# Designing a minibinder against a Nudix hydrolase domain

## The starting design and how it sits

The target is a Nudix hydrolase domain-containing protein, a member of a family best known for cleaving nucleoside diphosphates linked to other groups. The binder is an 84-residue minibinder built from four helices. Every structure here is a computed model, and every verdict on binding comes from a prediction about the interface, not from a measurement.

Target sequence: MVYRRTDRGLEVFLVHPGGPFWAKQDDGAWSIPKGEFDASEDPLTAARREFTEETGFAVDGDFIPLAPIKQPSGKVVYTWIVGGDYDAALVRSNTFMLKGREYPEIDRAAWFDLAQARRKILRGQLGFLDDLEHLTRESAADRGDSGAPDSNTEPSAGGR

Starting design: SEAERRIMELLLRILYEHFPQYADELVAADPEEEIALFVEKSAILFQEPEFKAFMARYGQDVSPREENEAAAATIDKVAAEARQ

Predicted complex (target, then binder):
């Protein structure tokens, strides 16, 4: 998950899925850039490769791992935070074919402040925003603003 | 995966519930109209509270690409049955 600091606070970089299934969805449809990897690939190396494949941007810096999320299928999602600053309008996504038409894997990207990001992001990813806010709270403390929303966490259902 | 199977089952149920209302449109659709109907039917799924709840819980088990492919396969299946 890529974040940046602005004069208005923290912003996160989110992407919107391409293709007709998600075309009319906005709130709750945005995601951190992520992809799949197999057991032979290092998770951070895979995450950086998938980010570049989906956005066209290279990502580098101090990667801080977040707590993994265990999905109901038994898959484990590994996530990192890293600082960055990109012009979201310059995203160049890889593509897929559907019914003889080519669609981008992501059709748009944007920077959101934390309040907007909590509305936009997939609900199962809300924990990543909580982790980002806690790890970066020194900036919020300097301004005297926590920005934490009122919410009950809805954890991932059951373990394995 | 299990999440993929559950998404497919839910898509099939909701599309069968709503799709008979649009069967003539699918049978008559040209390629441009098929995409428009795909967008419309997908939007109907996202309006359903049960589907929203499922996606909030399981939606990240499958990629957005896989969701597009599953929805297309479901719509194709219902359209093929309507052409009998």

The site centers on two neighboring aromatic residues of the target, F21 and W22. Helix 2 of the binder supplies much of the greasy surface against them: F38 and F46 both lie against F21, and F46 also reaches W22 and Q25. Helix 3 runs along a more polar edge, where Q60 and D61 meet the target's Q71 and S73. Helix 4 brings N68, whose side chain hydrogen-bonds to the backbone of the target's G18 and F21. Around this core the target is rich in positive charge, with K24, K34, K75, K99 and R101 all nearby. Two acids of the binder already answer it: E32 pairs with R101, and D76 with K99.

## Helix 1, and the edge facing Q71

What happens if a greasy residue that makes no lasting contact with the target becomes polar? L15 sits in helix 1, and the mutation is L15Q. The variant is predicted to bind more tightly, and it becomes the template. The contacts don't explain why: neither L15 nor Q15 meets the target, and the only change listed is a small loss, as Q60 no longer lies against the target's G124.

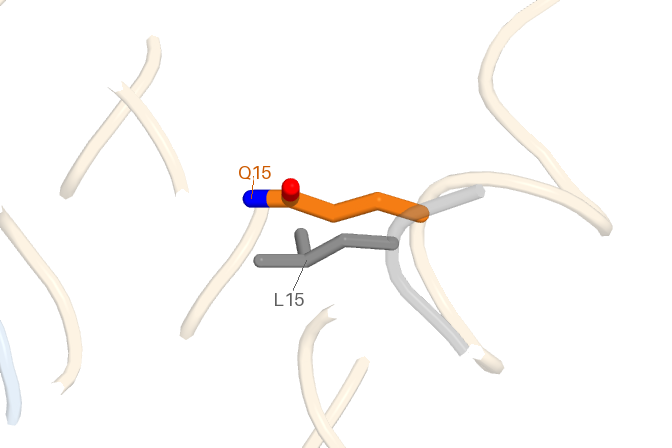
Close-up of L15Q, with the old side chain gray and the new one orange; no target residue (blue in these views) is close enough to be drawn. The close-ups each come from a single predicted structure, whose polar contacts are dashed; only those that persist from model to model count as bonds in the text.

Does the polar edge of helix 3 prefer a neutral side chain or an acid? Q60D swaps an amide for a negative charge of similar shape but shorter reach. This mutation is computed to be favorable, and the template now carries D60 as well as Q15. Q60 had bonded to the target's K34 and Q71 through its backbone. D60 keeps the backbone bond to Q71, adds side-chain hydrogen bonds to Q71 and Q125, and forms a salt bridge with K34. That new charge pairing is the likeliest reason for the gain, which comes even though L11 loses its contact with F21.

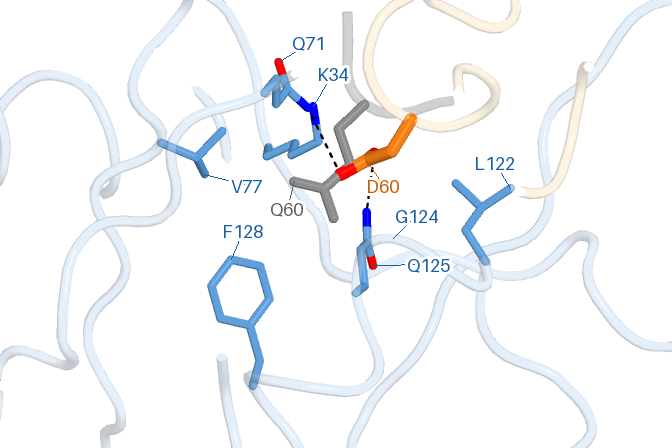
Close-up of Q60D beside the target's K34, Q71, L122 and Q125.

Can a residue at the margin of the interface have its charge reversed? E69 sits in helix 4 and only grazes the target's L98, and the mutation is E69K. Predicted affinity decreases sharply, so the template stays as it was. The model no longer settles on a reliable placement for the complex, which leaves no new contacts to compare. One cautious inference is that another positive charge is unwelcome beside a target surface already rich in lysine and arginine.

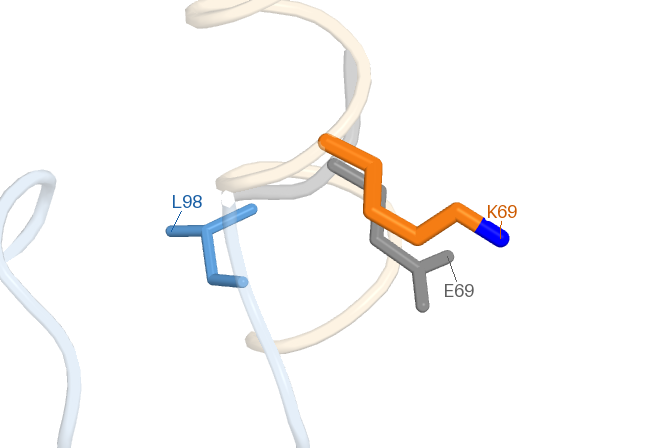
Close-up of E69K beside the target's L98.

## Helix 2 against F21 and W22

Must the large greasy residue at position 46 be aromatic? F46 lies against the target's F21, W22 and Q25, and F46I replaces its ring with a smaller branched chain. Predicted affinity is essentially unchanged, and the template is kept. I46 touches the same three target residues, which suggests that greasy character matters more here than a ring. The surroundings do shift: Q47 gains a hydrogen bond to Q25, while D60 loses its bonds to Q71.

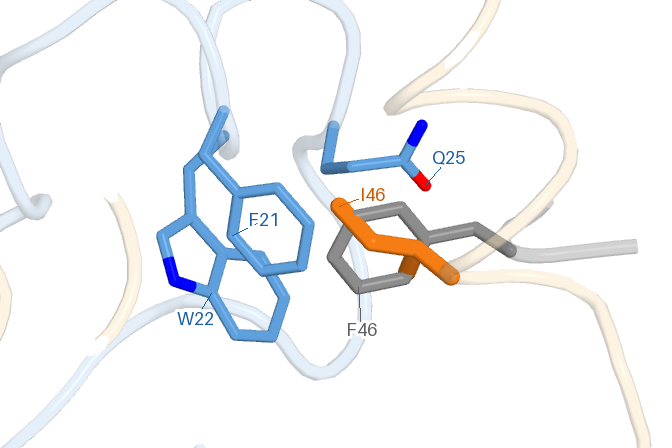
Close-up of F46I against the target's F21, W22 and Q25.

What if the same position becomes charged? F46D puts a short acid where the phenylalanine was. The variant is expected to be a much weaker binder, and F46 remains in the template. D46 hydrogen-bonds to the target's Q25 but gives up both F21 and W22. A small, charged side chain probably cannot replace the greasy contact those two aromatics had.

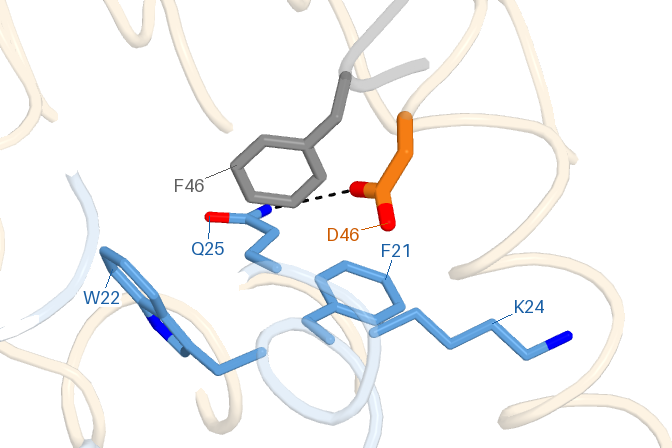
Close-up of F46D near the target's F21, W22 and Q25.

How does a neighboring phenylalanine respond to the same trimming? F38, one helix face along, lies against the target's P20, F21 and L98, and the mutation is F38I. This one is predicted to boost binding, so I38 joins the template. The isoleucine keeps P20 and F21 but lets go of L98, so its own contacts do not account for the gain. Changes nearby may: E34 now reaches K99, I35 reaches P20, and the backbone of P64 bonds to W22, though E67 loses its hydrogen bond to W22.

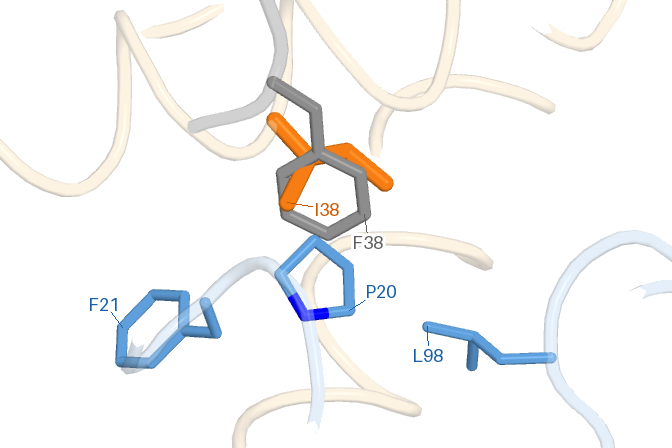
Close-up of F38I against the target's P20, F21 and L98.

## Helices 3 and 4, from P72 to F21

Next come two adjacent changes in helix 3, R57K and Y58L. Does the edge near the target's P72 tolerate a swapped basic residue together with the loss of an aromatic one? The double mutation is predicted to diminish binding severely, and the template does not change. K57 grazes P72 just as R57 did, but L58 loses the contact Y58 had with that proline. In helix 1, A3 and I7 also come away from S73, and E4 from K75. The lost aromatic contact is a reasonable suspect, but with two mutations made together the blame cannot be assigned.

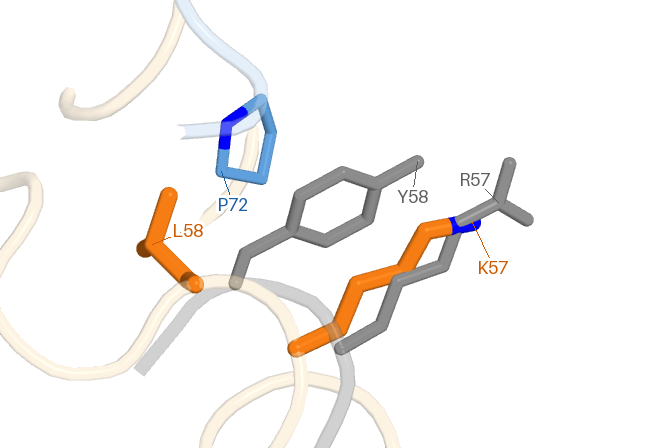
Close-up of R57K and Y58L near the target's P72.

Would an aromatic side chain serve better than an acid beside F21 and W22? E67 in helix 4 already touches both, and the mutation is E67F. The variant is predicted to bind more weakly, and E67 stays. F67 lies against the same two aromatics, so the local contact survives. What disappears is at the far end of the interface, where A3, E4 and I7 again lose S73 and K75. That loss may be the price of the swap, even though N68 gains a hydrogen bond to W22.

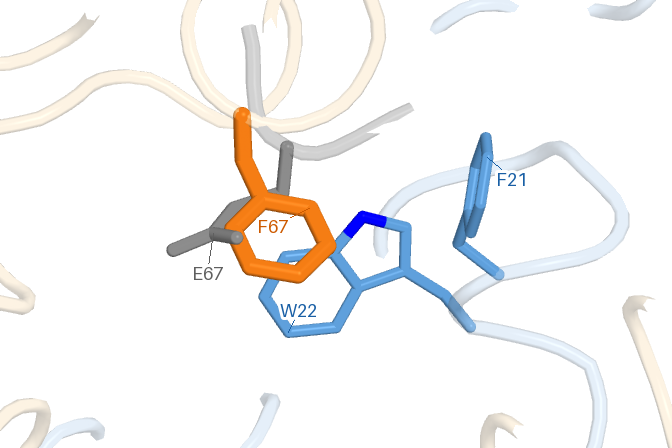
Close-up of E67F against the target's F21 and W22.

Can the neighboring asparagine be enlarged? N68 hydrogen-bonds to the backbone of the target's G18 and F21 and nestles against G19, F21, F96 and L98. The mutation is N68R. Binding is computed to be far less favorable, and N68 is retained. The model finds no dependable placement for this variant. A long, charged arginine is probably too big for a spot that a small polar residue fills so fully.

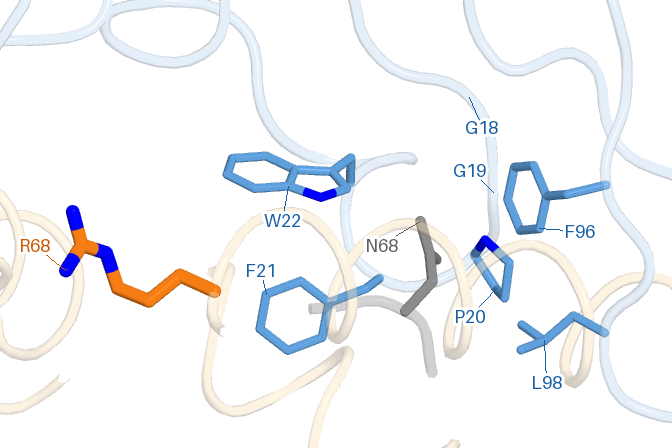
Close-up of N68R, laid onto the earlier design's pose, near the target's G18, G19, F21, F96 and L98.

How much does the negative charge at position 60 matter? D60N removes it while keeping nearly the same size and shape. The mutation is computed to be unfavorable, so D60 stays in the template. N60 still hydrogen-bonds to the target's Q125 and lies close to K34 and Q71, but the salt bridge with K34 and the hydrogen bonds to Q71 are gone. The lost charge is the simplest explanation, though the helix 1 contacts with S73 and K75 vanish too.

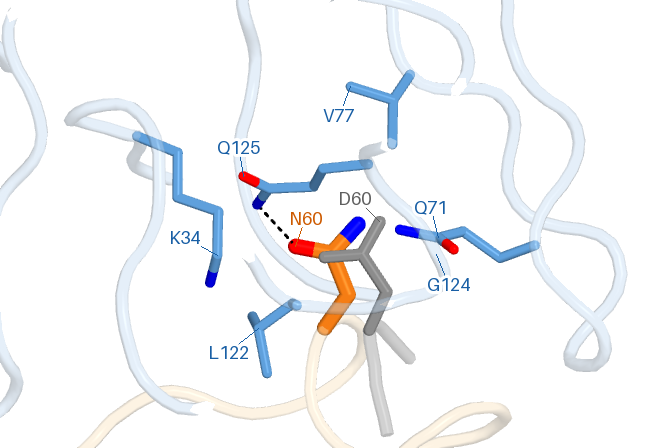
Close-up of D60N near the target's K34, Q71, L122 and Q125.

## Helix 1 with helix 4, and the S73 loop

Does a change in helix 1 alter the fate of a phenylalanine at position 67? This variant combines E9Q, which removes a charge at a site without lasting target contact, with E67F. It is expected to be a weaker binder than the template, which is left unchanged. F67 again covers F21 and W22, and A3, E4 and I7 again lose S73 and K75. Q9 touches nothing on the target, so nothing suggests that it offsets that loss.

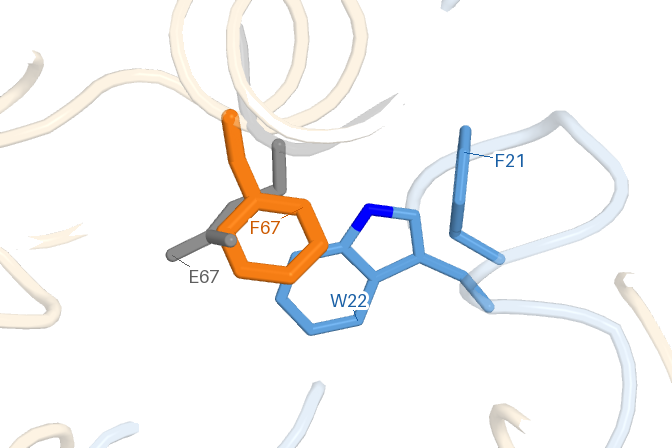
Close-up of E67F, from the variant that also carries E9Q, against the target's F21 and W22.

Is the acid at position 61 needed, or would a greasy residue do? D61 in helix 3 hydrogen-bonds to both the side chain and the backbone of the target's S73, and its own backbone bonds to K75. The mutation is D61V. Predicted affinity decreases, and D61 is kept. V61 touches only Q71, and all of those hydrogen bonds are gone. Valine's side chain cannot form hydrogen bonds, which likely explains much of the loss.

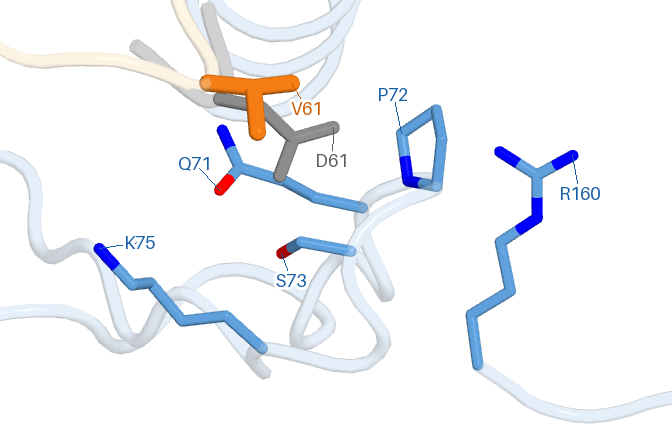
Close-up of D61V near the target's Q71, P72, S73 and K75.

What does the arginine at position 57 contribute by itself? R57V trades its long, charged side chain for a short greasy one. The variant is predicted to bind less well, and R57 remains. Both residues merely graze P72, so the direct contacts offer no reason. Elsewhere, I38 and L45 lose F21, and the backbone of P64 loses its bond to W22, but how position 57 would cause this is unclear.

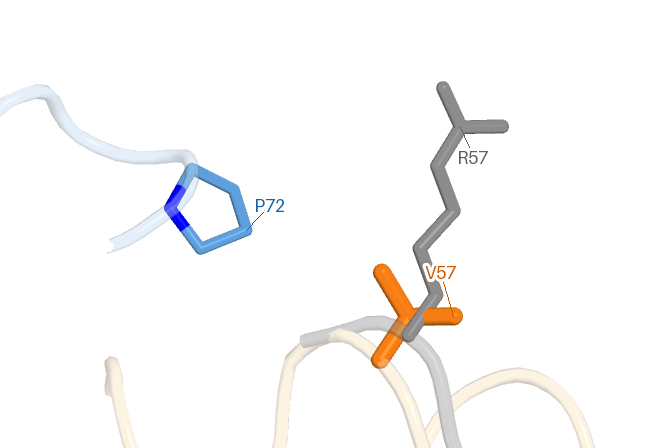
Close-up of R57V near the target's P72.

## The first residue, and helices 2 and 4 around F21

Could a change at the very start of the chain make F67 acceptable? S1G sits in the loop before helix 1, away from the target, and is combined here with E67F. Together they are computed to be unfavorable, and the template holds. The picture is familiar: F67 keeps F21 and W22, while helix 1 loses S73 and K75. G1 makes no target contact of its own.

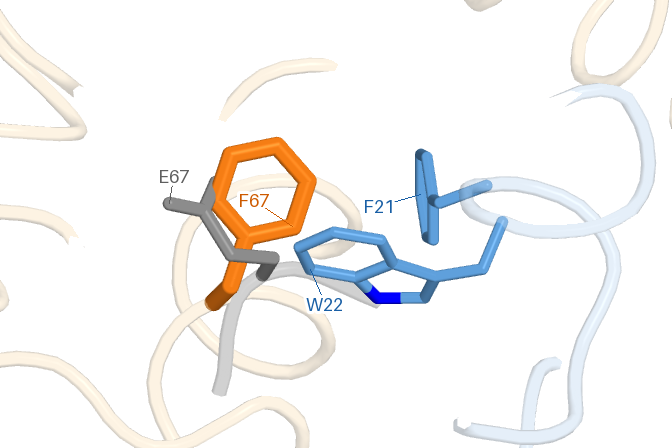
Close-up of E67F, from the variant that also carries S1G, against the target's F21 and W22.

Will a small polar residue facing F21 accept a charge? S42 in helix 2 hydrogen-bonds to the backbone of the target's F21 and rests against its side chain. The mutation is S42D. It is predicted to diminish binding greatly, and S42 stays. D42 still lies against F21 but no longer hydrogen-bonds to it. A bulkier, charged group beside an aromatic ring is a plausible cause, with the loss of the helix 1 contacts adding to the damage.

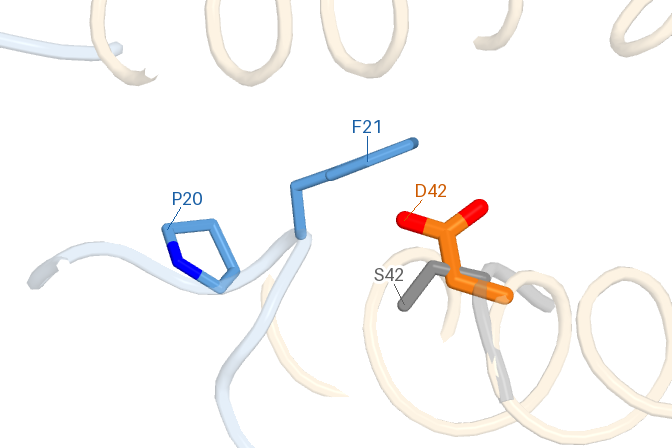
Close-up of S42D near the target's P20 and F21.

What if F67 is joined by a new positive charge in helix 2? This variant pairs E67F with A36R, at a position without lasting target contact. The pair is predicted to bind more tightly, and both mutations enter the template. F67 meets F21 and W22 as before, but this time the helix 1 contacts with S73 and K75 survive, and the one listed loss is I38 against F21. Because E67F alone was unfavorable, the gain depends on having A36R with it. R36 does not touch the target, so how it helps remains unexplained, and A36R has not been tried alone.

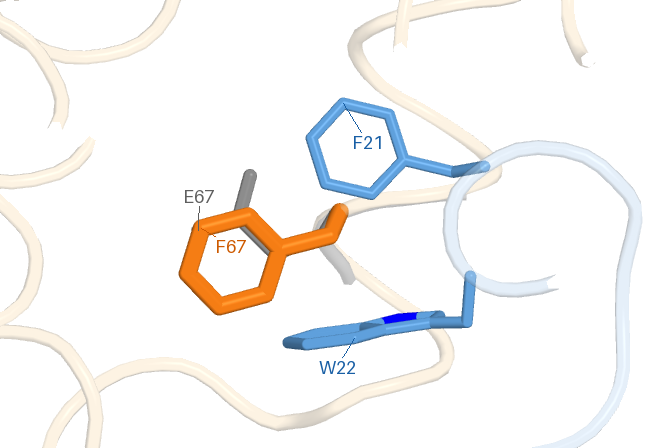
Close-up of E67F, from the variant that also carries A36R, against the target's F21 and W22.

## The final design

This last variant is the overall best. It carries L15Q, A36R, F38I, Q60D and E67F, and is predicted to be a far stronger binder than the starting design.

Final design: SEAERRIMELLLRIQYEHFPQYADELVAADPEEEIRLIVEKSAILFQEPEFKAFMARYGDDVSPREFNEAAAATIDKVAAEARQ

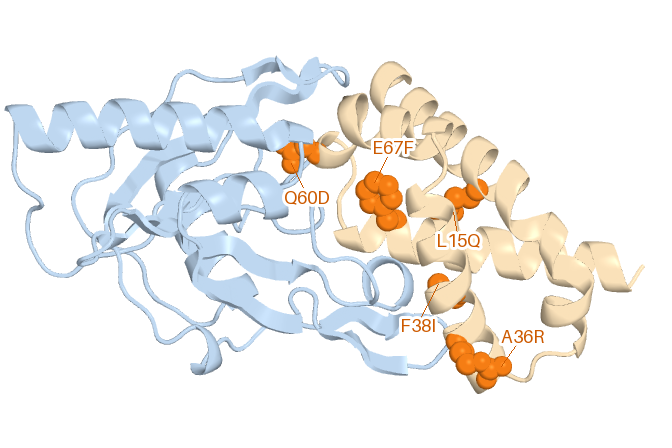
The whole final complex, with the target pale blue, the binder pale orange, and the side chains that differ from the start as orange spheres.

## What this target wants from a binder

The predictions favor a greasy center with carefully placed polar groups around it. Against F21 and W22, position 46 wants a sizable greasy side chain; phenylalanine and isoleucine are about equal, and aspartate is strongly disfavored. Position 38, beside P20 and F21, does better with isoleucine than with phenylalanine. Position 42 favors a small serine that can hydrogen-bond to the backbone of F21, not an acid.

Along the polar edge, position 60 wants a true negative charge for K34, since both neutral amides tried there, glutamine and asparagine, score worse. Position 61 wants an acid that can hydrogen-bond to S73. Position 68 wants a compact asparagine that reaches the backbone of G18 and F21, and a bulky arginine there should be avoided. So should a lysine at position 69.

Other lessons are less certain. Y58 probably earns its place against P72, but it was tested only together with R57K. R57 is worth keeping, for reasons the contacts do not show. Phenylalanine at position 67 is favored only in company with A36R. Finally, the contacts of A3, E4 and I7 with S73 and K75 are worth watching: each variant that lost all of them was predicted to be weaker, though that is an association, not a proven cause.